Engineer: The target is a type II toxin-antitoxin system VapC family toxin from Bacteria candidate phyla, or possibly one domain of it.

Target sequence: MGEIEVRILATLRKYHFVGVDTMGFIYHFEKNENYQPFTTVLFDSIESGAIKAVTSIITLLEVLVRPKKERNKHLVEEYKFLLQTFPNLEMVSLDEKTADIASSLRAEYNIKTGDAFQVASSILAGAKAFVTNEPSLKRIDRLDIIIMKEVLGI

Starting minibinder: QDDDDSDDELKERADDILDELEELAKKDKRLQKYYDLFKDFYESAMEALEEAGGDPEASSELRRRLRRLIKFAQKFVRQQKRELRRR

Computed backbone of the complex, before any changes:
Amino acid sequence: MGEIEVRILATLRKYHFVGVDTMGFIYHFEKNENYQPFTTVLFDSIESGAIKAVTSIITLLEVLVRPKKERNKHLVEEYKFLLQTFPNLEMVSLDEKTADIASSLRAEYNIKTGDAFQVASSILAGAKAFVTNEPSLKRIDRLDIIIMKEVLGI
Amino acid sequence: QDDDDSDDELKERADDILDELEELAKKDKRLQKYYDLFKDFYESAMEALEEAGGDPEASSELRRRLRRLIKFAQKFVRQQKRELRRR
């Protein structure tokens, strides 16, 4: 295991239960060469049960956009099944409880609606950290924010 | 049953998964959606393989994705069986 992978694993295992932003899934499914070192460790850790993860149903919305634009029906169905069956991964629906938390986040931190729902979903589920690549989310002090590019040093 | 499974073997594994998901859904109605999702995935993957026809690169990638998701589905079924036995 390389030095960067050890650092990523150490970071993730500190929290045991993390929220994961849409970009974590996009980078992983599309095998983004810059972020794949992070997402490989992340998703291997979730699959094995070393950590638990949560994401908003907005992740499903966002991961399906490109396959639908490309009319790639089998990939659409693959992502639907994978996201809803992935071991140790919870997907939180948008409901009144989530909206209430998301509105508080928007009022306090002036963040975009999608980001607010993602973070609110993590808070509602009891996650201890939130994995993202949006640096502006670091101003949120309701839970720890893990920025993928900062952990990778890129 | 990794990268070398024949199409007949993949079909058999997929049929087994569908049968198991259907049986699980009889015990817990909330599991019906996973039968529907896997069925939709499998049918769409087989359609894509037919449309790819003679393109070896496209067919190989589609089969690789199919094998990988079948493995995830088998793991999911085993997990659901364990969860139901604990109740």

Analyst: Every structure and outcome here is a computed prediction, with no measured affinity behind it.

Engineer: The first mutant is R65H. Binder Arg65, in helix 3, forms a salt bridge with target Glu78. What happens?

Analyst: It scores below the starting design. His65 hydrogen-bonds to Glu78 and rests against target Leu75, which probably does not repay the lost charge pair here.

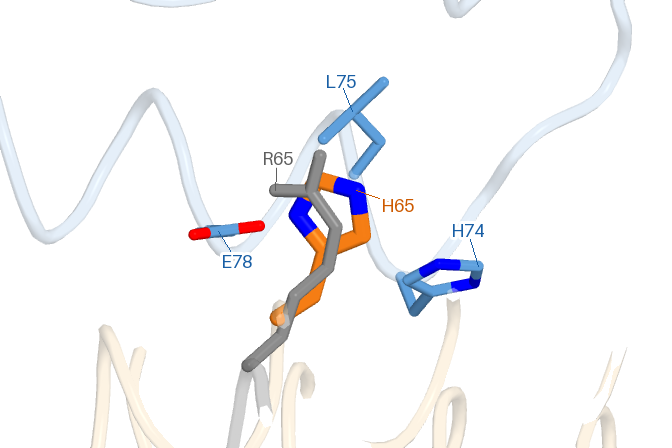
R65H beside target His74, Leu75 and Glu78, with the old side chain gray, the new one orange and target residues blue. The close-ups each come from a single predicted structure, whose polar contacts are dashed; the text goes by what most predictions agree on, which may be fewer bonds.

Engineer: What about L37Q/F41T/A73I? In helix 2, binder Leu37 touches target Lys80, Phe81 and Gln84, while Phe41 lies against target Glu77 and Glu78. Binder Ala73, in helix 3, meets Phe81.

Analyst: It is far less likely to bind, by the model, and has no reliable docked position. Losing nonpolar surface or crowding Phe81 could be responsible, but the swaps cannot be separated.

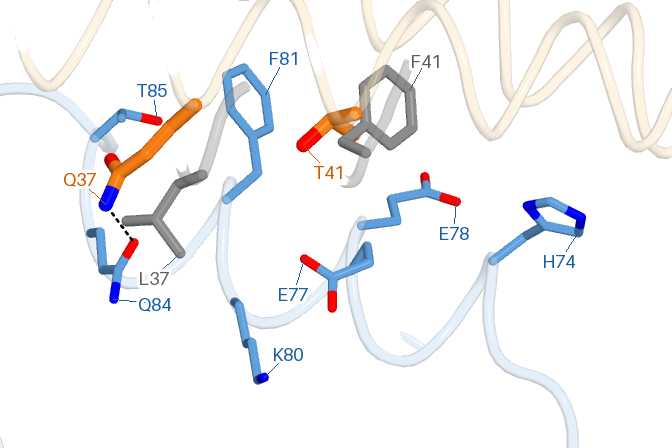
F41T and L37Q with target Glu77, Glu78, Lys80, Phe81 and Gln84.

Engineer: And A73L/K75E/Q79L? Binder Ala73 contacts target Phe81, binder Lys75 pairs with target Glu47, and binder Gln79 grazes target Pro87.

Analyst: This scores far below the start, again without a trustworthy pose. Glu75 might repel Glu47, and Leu73 might not fit, though neither is tested alone.

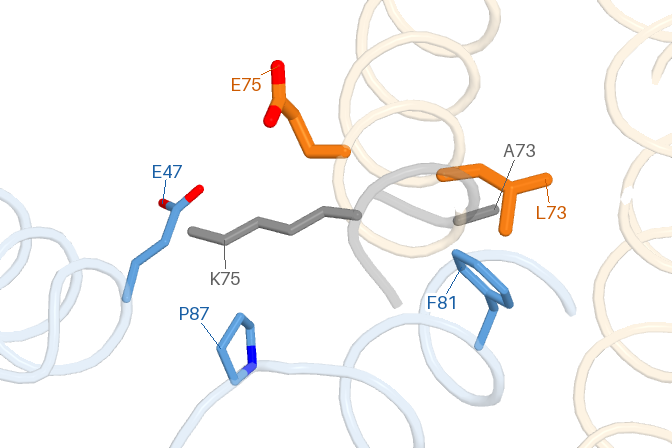
A73L and K75E near target Glu47, Phe81 and Pro87.

Engineer: How does F72N fare? The binder's ring sits against target Leu82 and Phe86.

Analyst: It is predicted to bind more weakly. Asn72 only brushes Leu82 and target Glu47, and seems too short to replace the ring's packing with useful polar contacts.

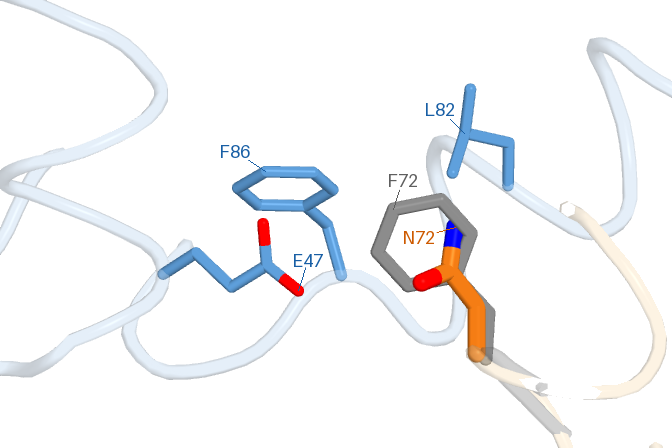
F72N with target Glu47, Leu82 and Phe86.

Engineer: Binder Ala45, in helix 2, only just reaches target His74. What does A45L do?

Analyst: The mutant scores far below the start, and the model cannot place it confidently. Leucine may need more room than there is beside His74.

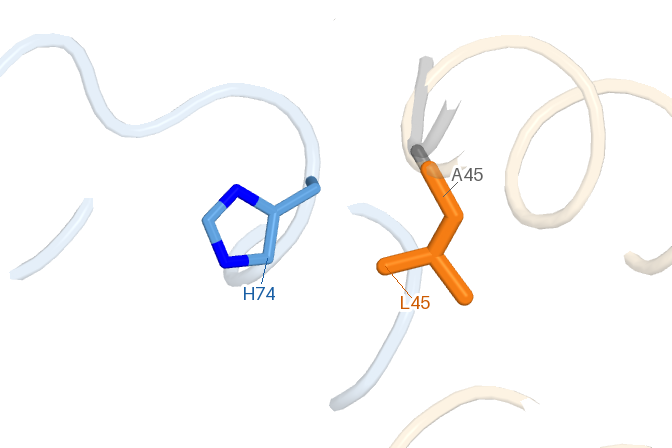
A45L next to target His74.

Engineer: K75I replaces the binder lysine that forms a salt bridge with target Glu47. What is the result?

Analyst: It is predicted to bind more tightly and becomes the running best. Ile75 merely skims target Pro87, but binder Ser44 and the backbone of binder Ala45 gain hydrogen bonds to target His74. The benefit may be indirect, through a small change in how the helices sit.

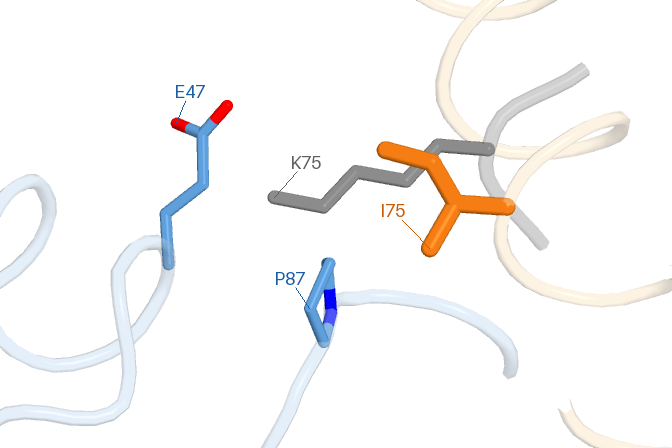
K75I with target Glu47 and Pro87.

Engineer: On that background, what about R68T/F72Q/Q79R? Binder Arg68 now pairs with target Glu47, and binder Phe72 touches target Glu47, Leu82, Phe86 and Pro87. Binder Gln79 has no stable contact.

Analyst: It scores below the running best. Gln72 hydrogen-bonds to target Thr85 and the Leu82 backbone, and Arg79 grazes target Pro87 and Asn88. Thr68 loses touch with the target, and the new His74 hydrogen bonds disappear. Either loss could contribute.

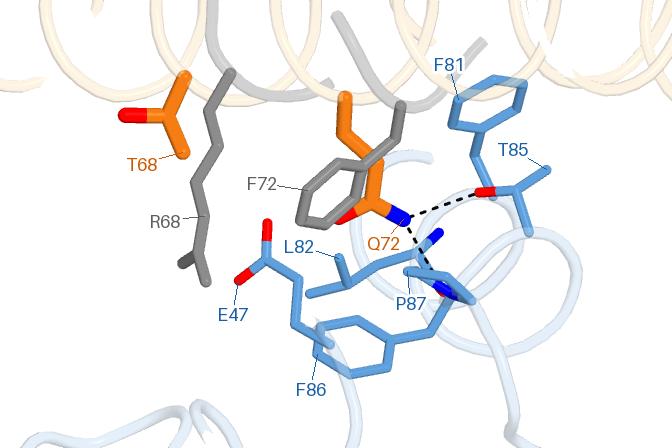
F72Q and R68T with target Glu47, Leu82, Thr85 and Phe86.

Engineer: And K71R/F72Q/Q79R? Binder Lys71, like Gln79, has no lasting contact, and Phe72 starts in the same patch.

Analyst: This one is more likely to bind, by the model, so all three swaps join the running best. Gln72 makes the same hydrogen bonds and lies against target Phe86 and Pro87, apparently reaching where asparagine could not. Arg71 makes no steady contact, and Arg79 only light ones.

The previous mutant differs only at binder positions 68 and 71, so keeping Arg68, adding Arg71 or both make the difference. The contacts do not say which, since Arg68 loses its Glu47 bridge here too.

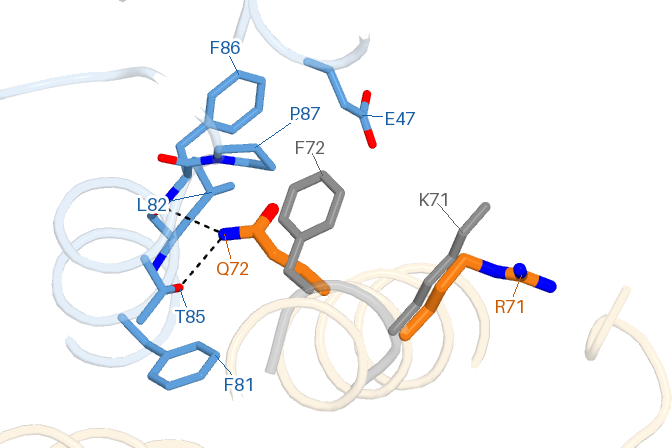
F72Q and K71R with target Glu47, Leu82, Thr85, Phe86 and Pro87.

Engineer: Next is S44H/A73M/R79S. Binder Ser44 hydrogen-bonds to target His74 and touches target Glu77. Binder Ala73 meets target Phe81, and binder Arg79 brushes target Pro87 and Asn88.

Analyst: It is predicted to bind much more weakly. His44 keeps the hydrogen bond but leaves Glu77, Met73 touches Phe81 and target Thr85, and Ser79 loses contact. Binder contacts around Phe81 rearrange, suggesting that added bulk shifts the fit, though no single swap can be blamed.

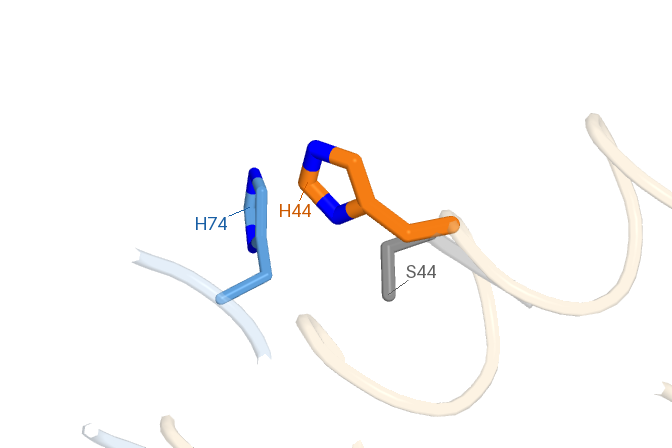
S44H beside target His74, with the old binder laid onto the new pose.

Engineer: What about R65Q? Binder Arg65 still lies against target Glu78 and forms a salt bridge with it.

Analyst: The mutant scores below the running best. Gln65 stays against Glu78 and hydrogen-bonds to target His74, but a neutral amide probably offers the carboxylate less than arginine does.

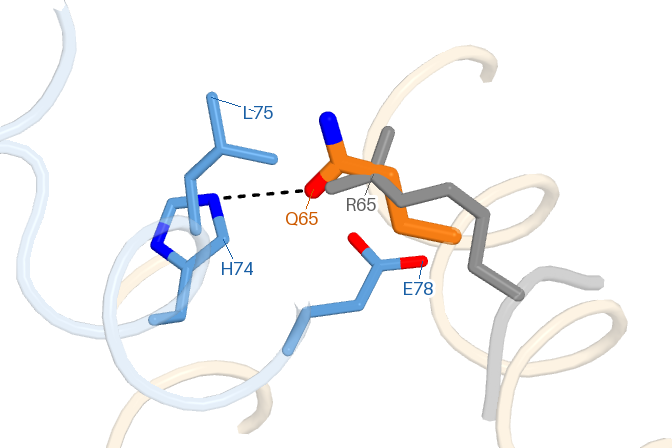
R65Q with target His74, Leu75 and Glu78.

Engineer: Binder Leu62, in helix 3, leans on target His74. How does L62A do?

Analyst: By the model, it is far less likely to bind, and no dependable pose emerges. Alanine presumably leaves a gap against the His74 ring, and may also loosen the binder's own packing.

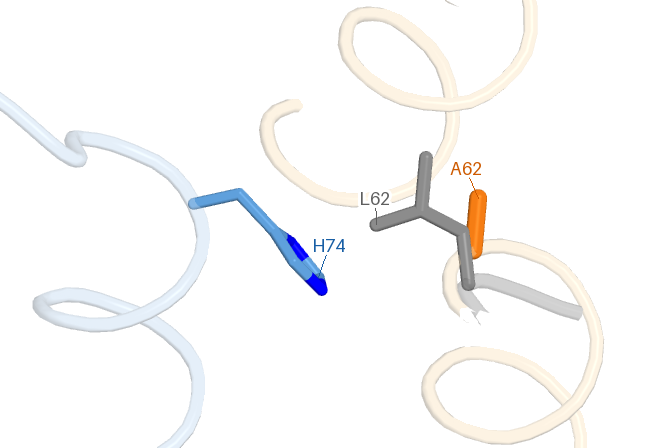
L62A near target His74, with the mutant laid onto the earlier design's pose.

Engineer: And A48M? Binder Ala48 touches the same target histidine from helix 2.

Analyst: It scores far below the running best. Met48 still contacts His74, but binder Phe41 and Ser44 lose target Glu77, and binder Leu37 loses target Gln84. The longer side chain may push helix 2 out of place.

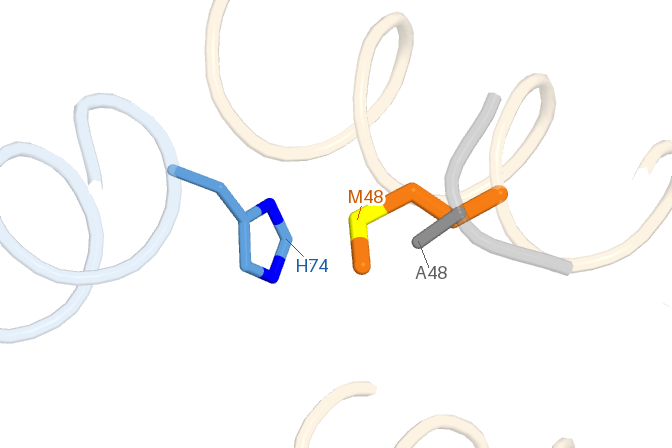
A48M against target His74, with the old binder laid onto the new pose.

Engineer: What happens with R65H/L69V? Binder Arg65 pairs with target Glu78, and binder Leu69 sits against target Glu78, Phe81 and Leu82.

Analyst: It is predicted to bind more tightly, and both swaps enter the running best. His65 hydrogen-bonds to Glu78 and touches target His74. Val69 gives up Leu82, while binder Arg68 now reaches that leucine and hydrogen-bonds to the backbone of target Phe29.

R65H alone scores below the starting design, so context matters. The smaller valine may let its neighbors settle, but L69V is not tested alone, and the earlier swaps could also help.

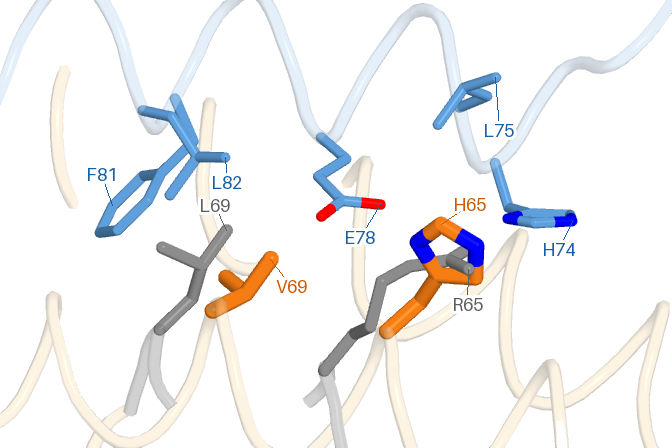
R65H and L69V with target His74, Glu78, Phe81 and Leu82.

Engineer: Binder Ser44 now touches target Lys73 and His74. What does S44A do?

Analyst: It scores about level with the running best and is not kept. Ala44 holds both contacts, so the hydroxyl appears dispensable here.

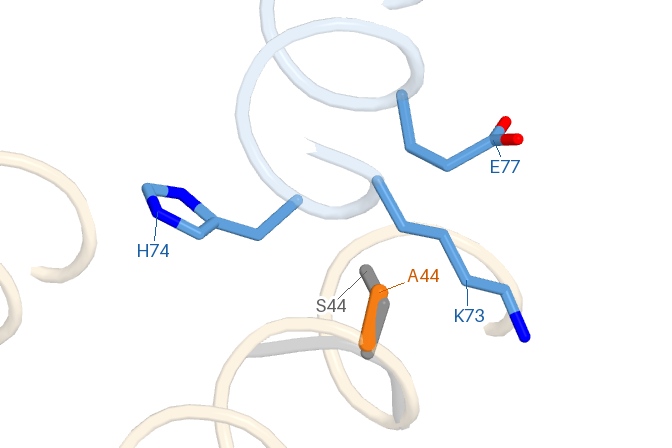
S44A with target Lys73, His74 and Glu77.

Engineer: How about K33Q? Binder Lys33 makes only glancing contact with target Gln84.

Analyst: Predicted binding is essentially unchanged, and Lys33 stays. Gln33 grazes the same residue, suggesting that charge matters little at this edge.

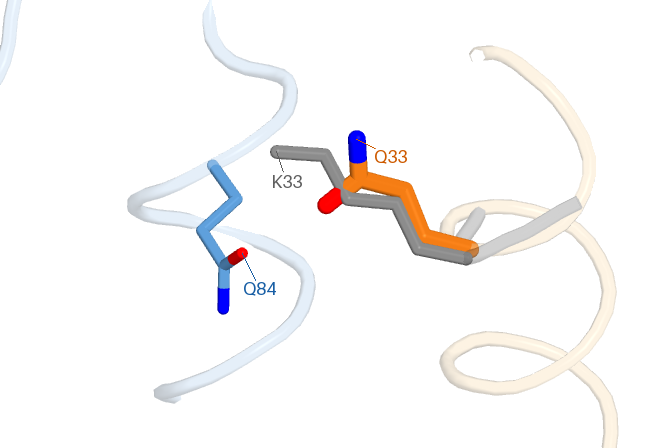
K33Q near target Gln84.

Engineer: And F38L? Binder Phe38, in helix 2, rests on target Phe81.

Analyst: It is about as likely to bind, by the model, so Phe38 remains. Leu38 keeps the contact, and binder Leu37 also reaches Phe81. Nonpolar cover seems sufficient, with or without a ring.

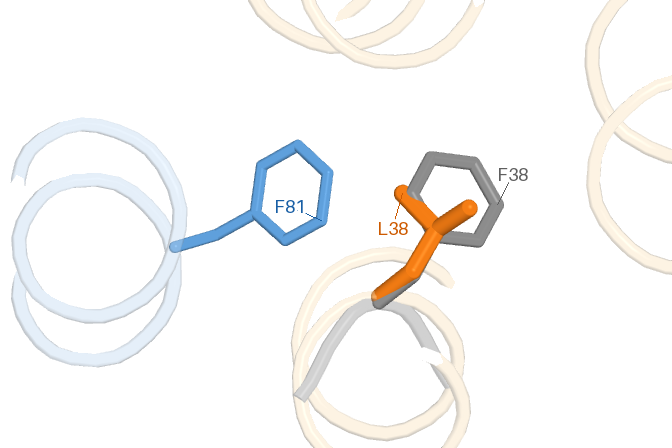
F38L against target Phe81.

Engineer: Which design is best overall?

Analyst: The one carrying R65H/L69V/K71R/F72Q/K75I/Q79R, which scores far above the start and has a confidently predicted interface.

Its sequence is: QDDDDSDDELKERADDILDELEELAKKDKRLQKYYDLFKDFYESAMEALEEAGGDPEASSELRRHLRRVIRQAQIFVRRQKRELRRR

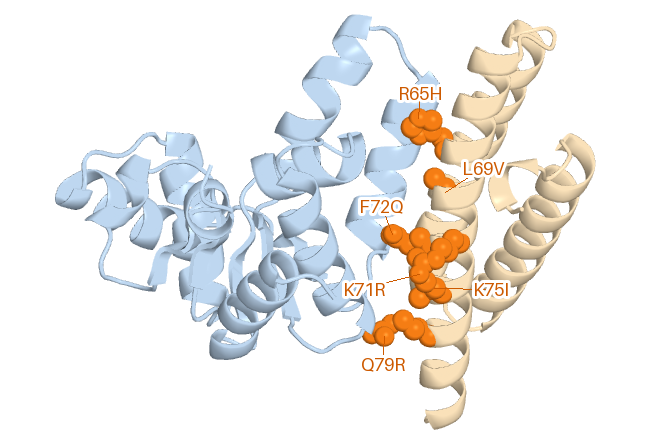
The whole final complex, with the target pale blue, the binder pale orange and side chains that differ from the start as orange spheres.

Engineer: What does this target want from a binder?

Analyst: The predictions favor two helices fitted closely along the target's surface from Lys73 to Asn88. Around target His74, they favor leucine at binder position 62 and small side chains at 44, 45 and 48. Target Phe81 takes nonpolar cover from binder Phe38 or Leu38, Val69 and Ala73. Binder Tyr34, Leu37, Phe41 and Phe76 supply further packing, though none is varied alone.

Target Glu78 suits a polar partner at binder position 65: arginine, or histidine alongside Val69. In the final model, binder Arg68 also pairs with Glu78, Arg71 pairs with target Glu47, and Arg79 hydrogen-bonds to target Asn88. Binder position 72 suits a ring or, in the right combination, a glutamine that reaches target Thr85 and the Leu82 backbone. At binder position 75, isoleucine is favored over lysine despite the lost salt bridge.

The predictions argue against bulk at binder positions 45 and 48, alanine at 62, glutamine at 65 and asparagine at 72. Enlarging binder Ala73 also looks risky, although that evidence comes only from combined swaps.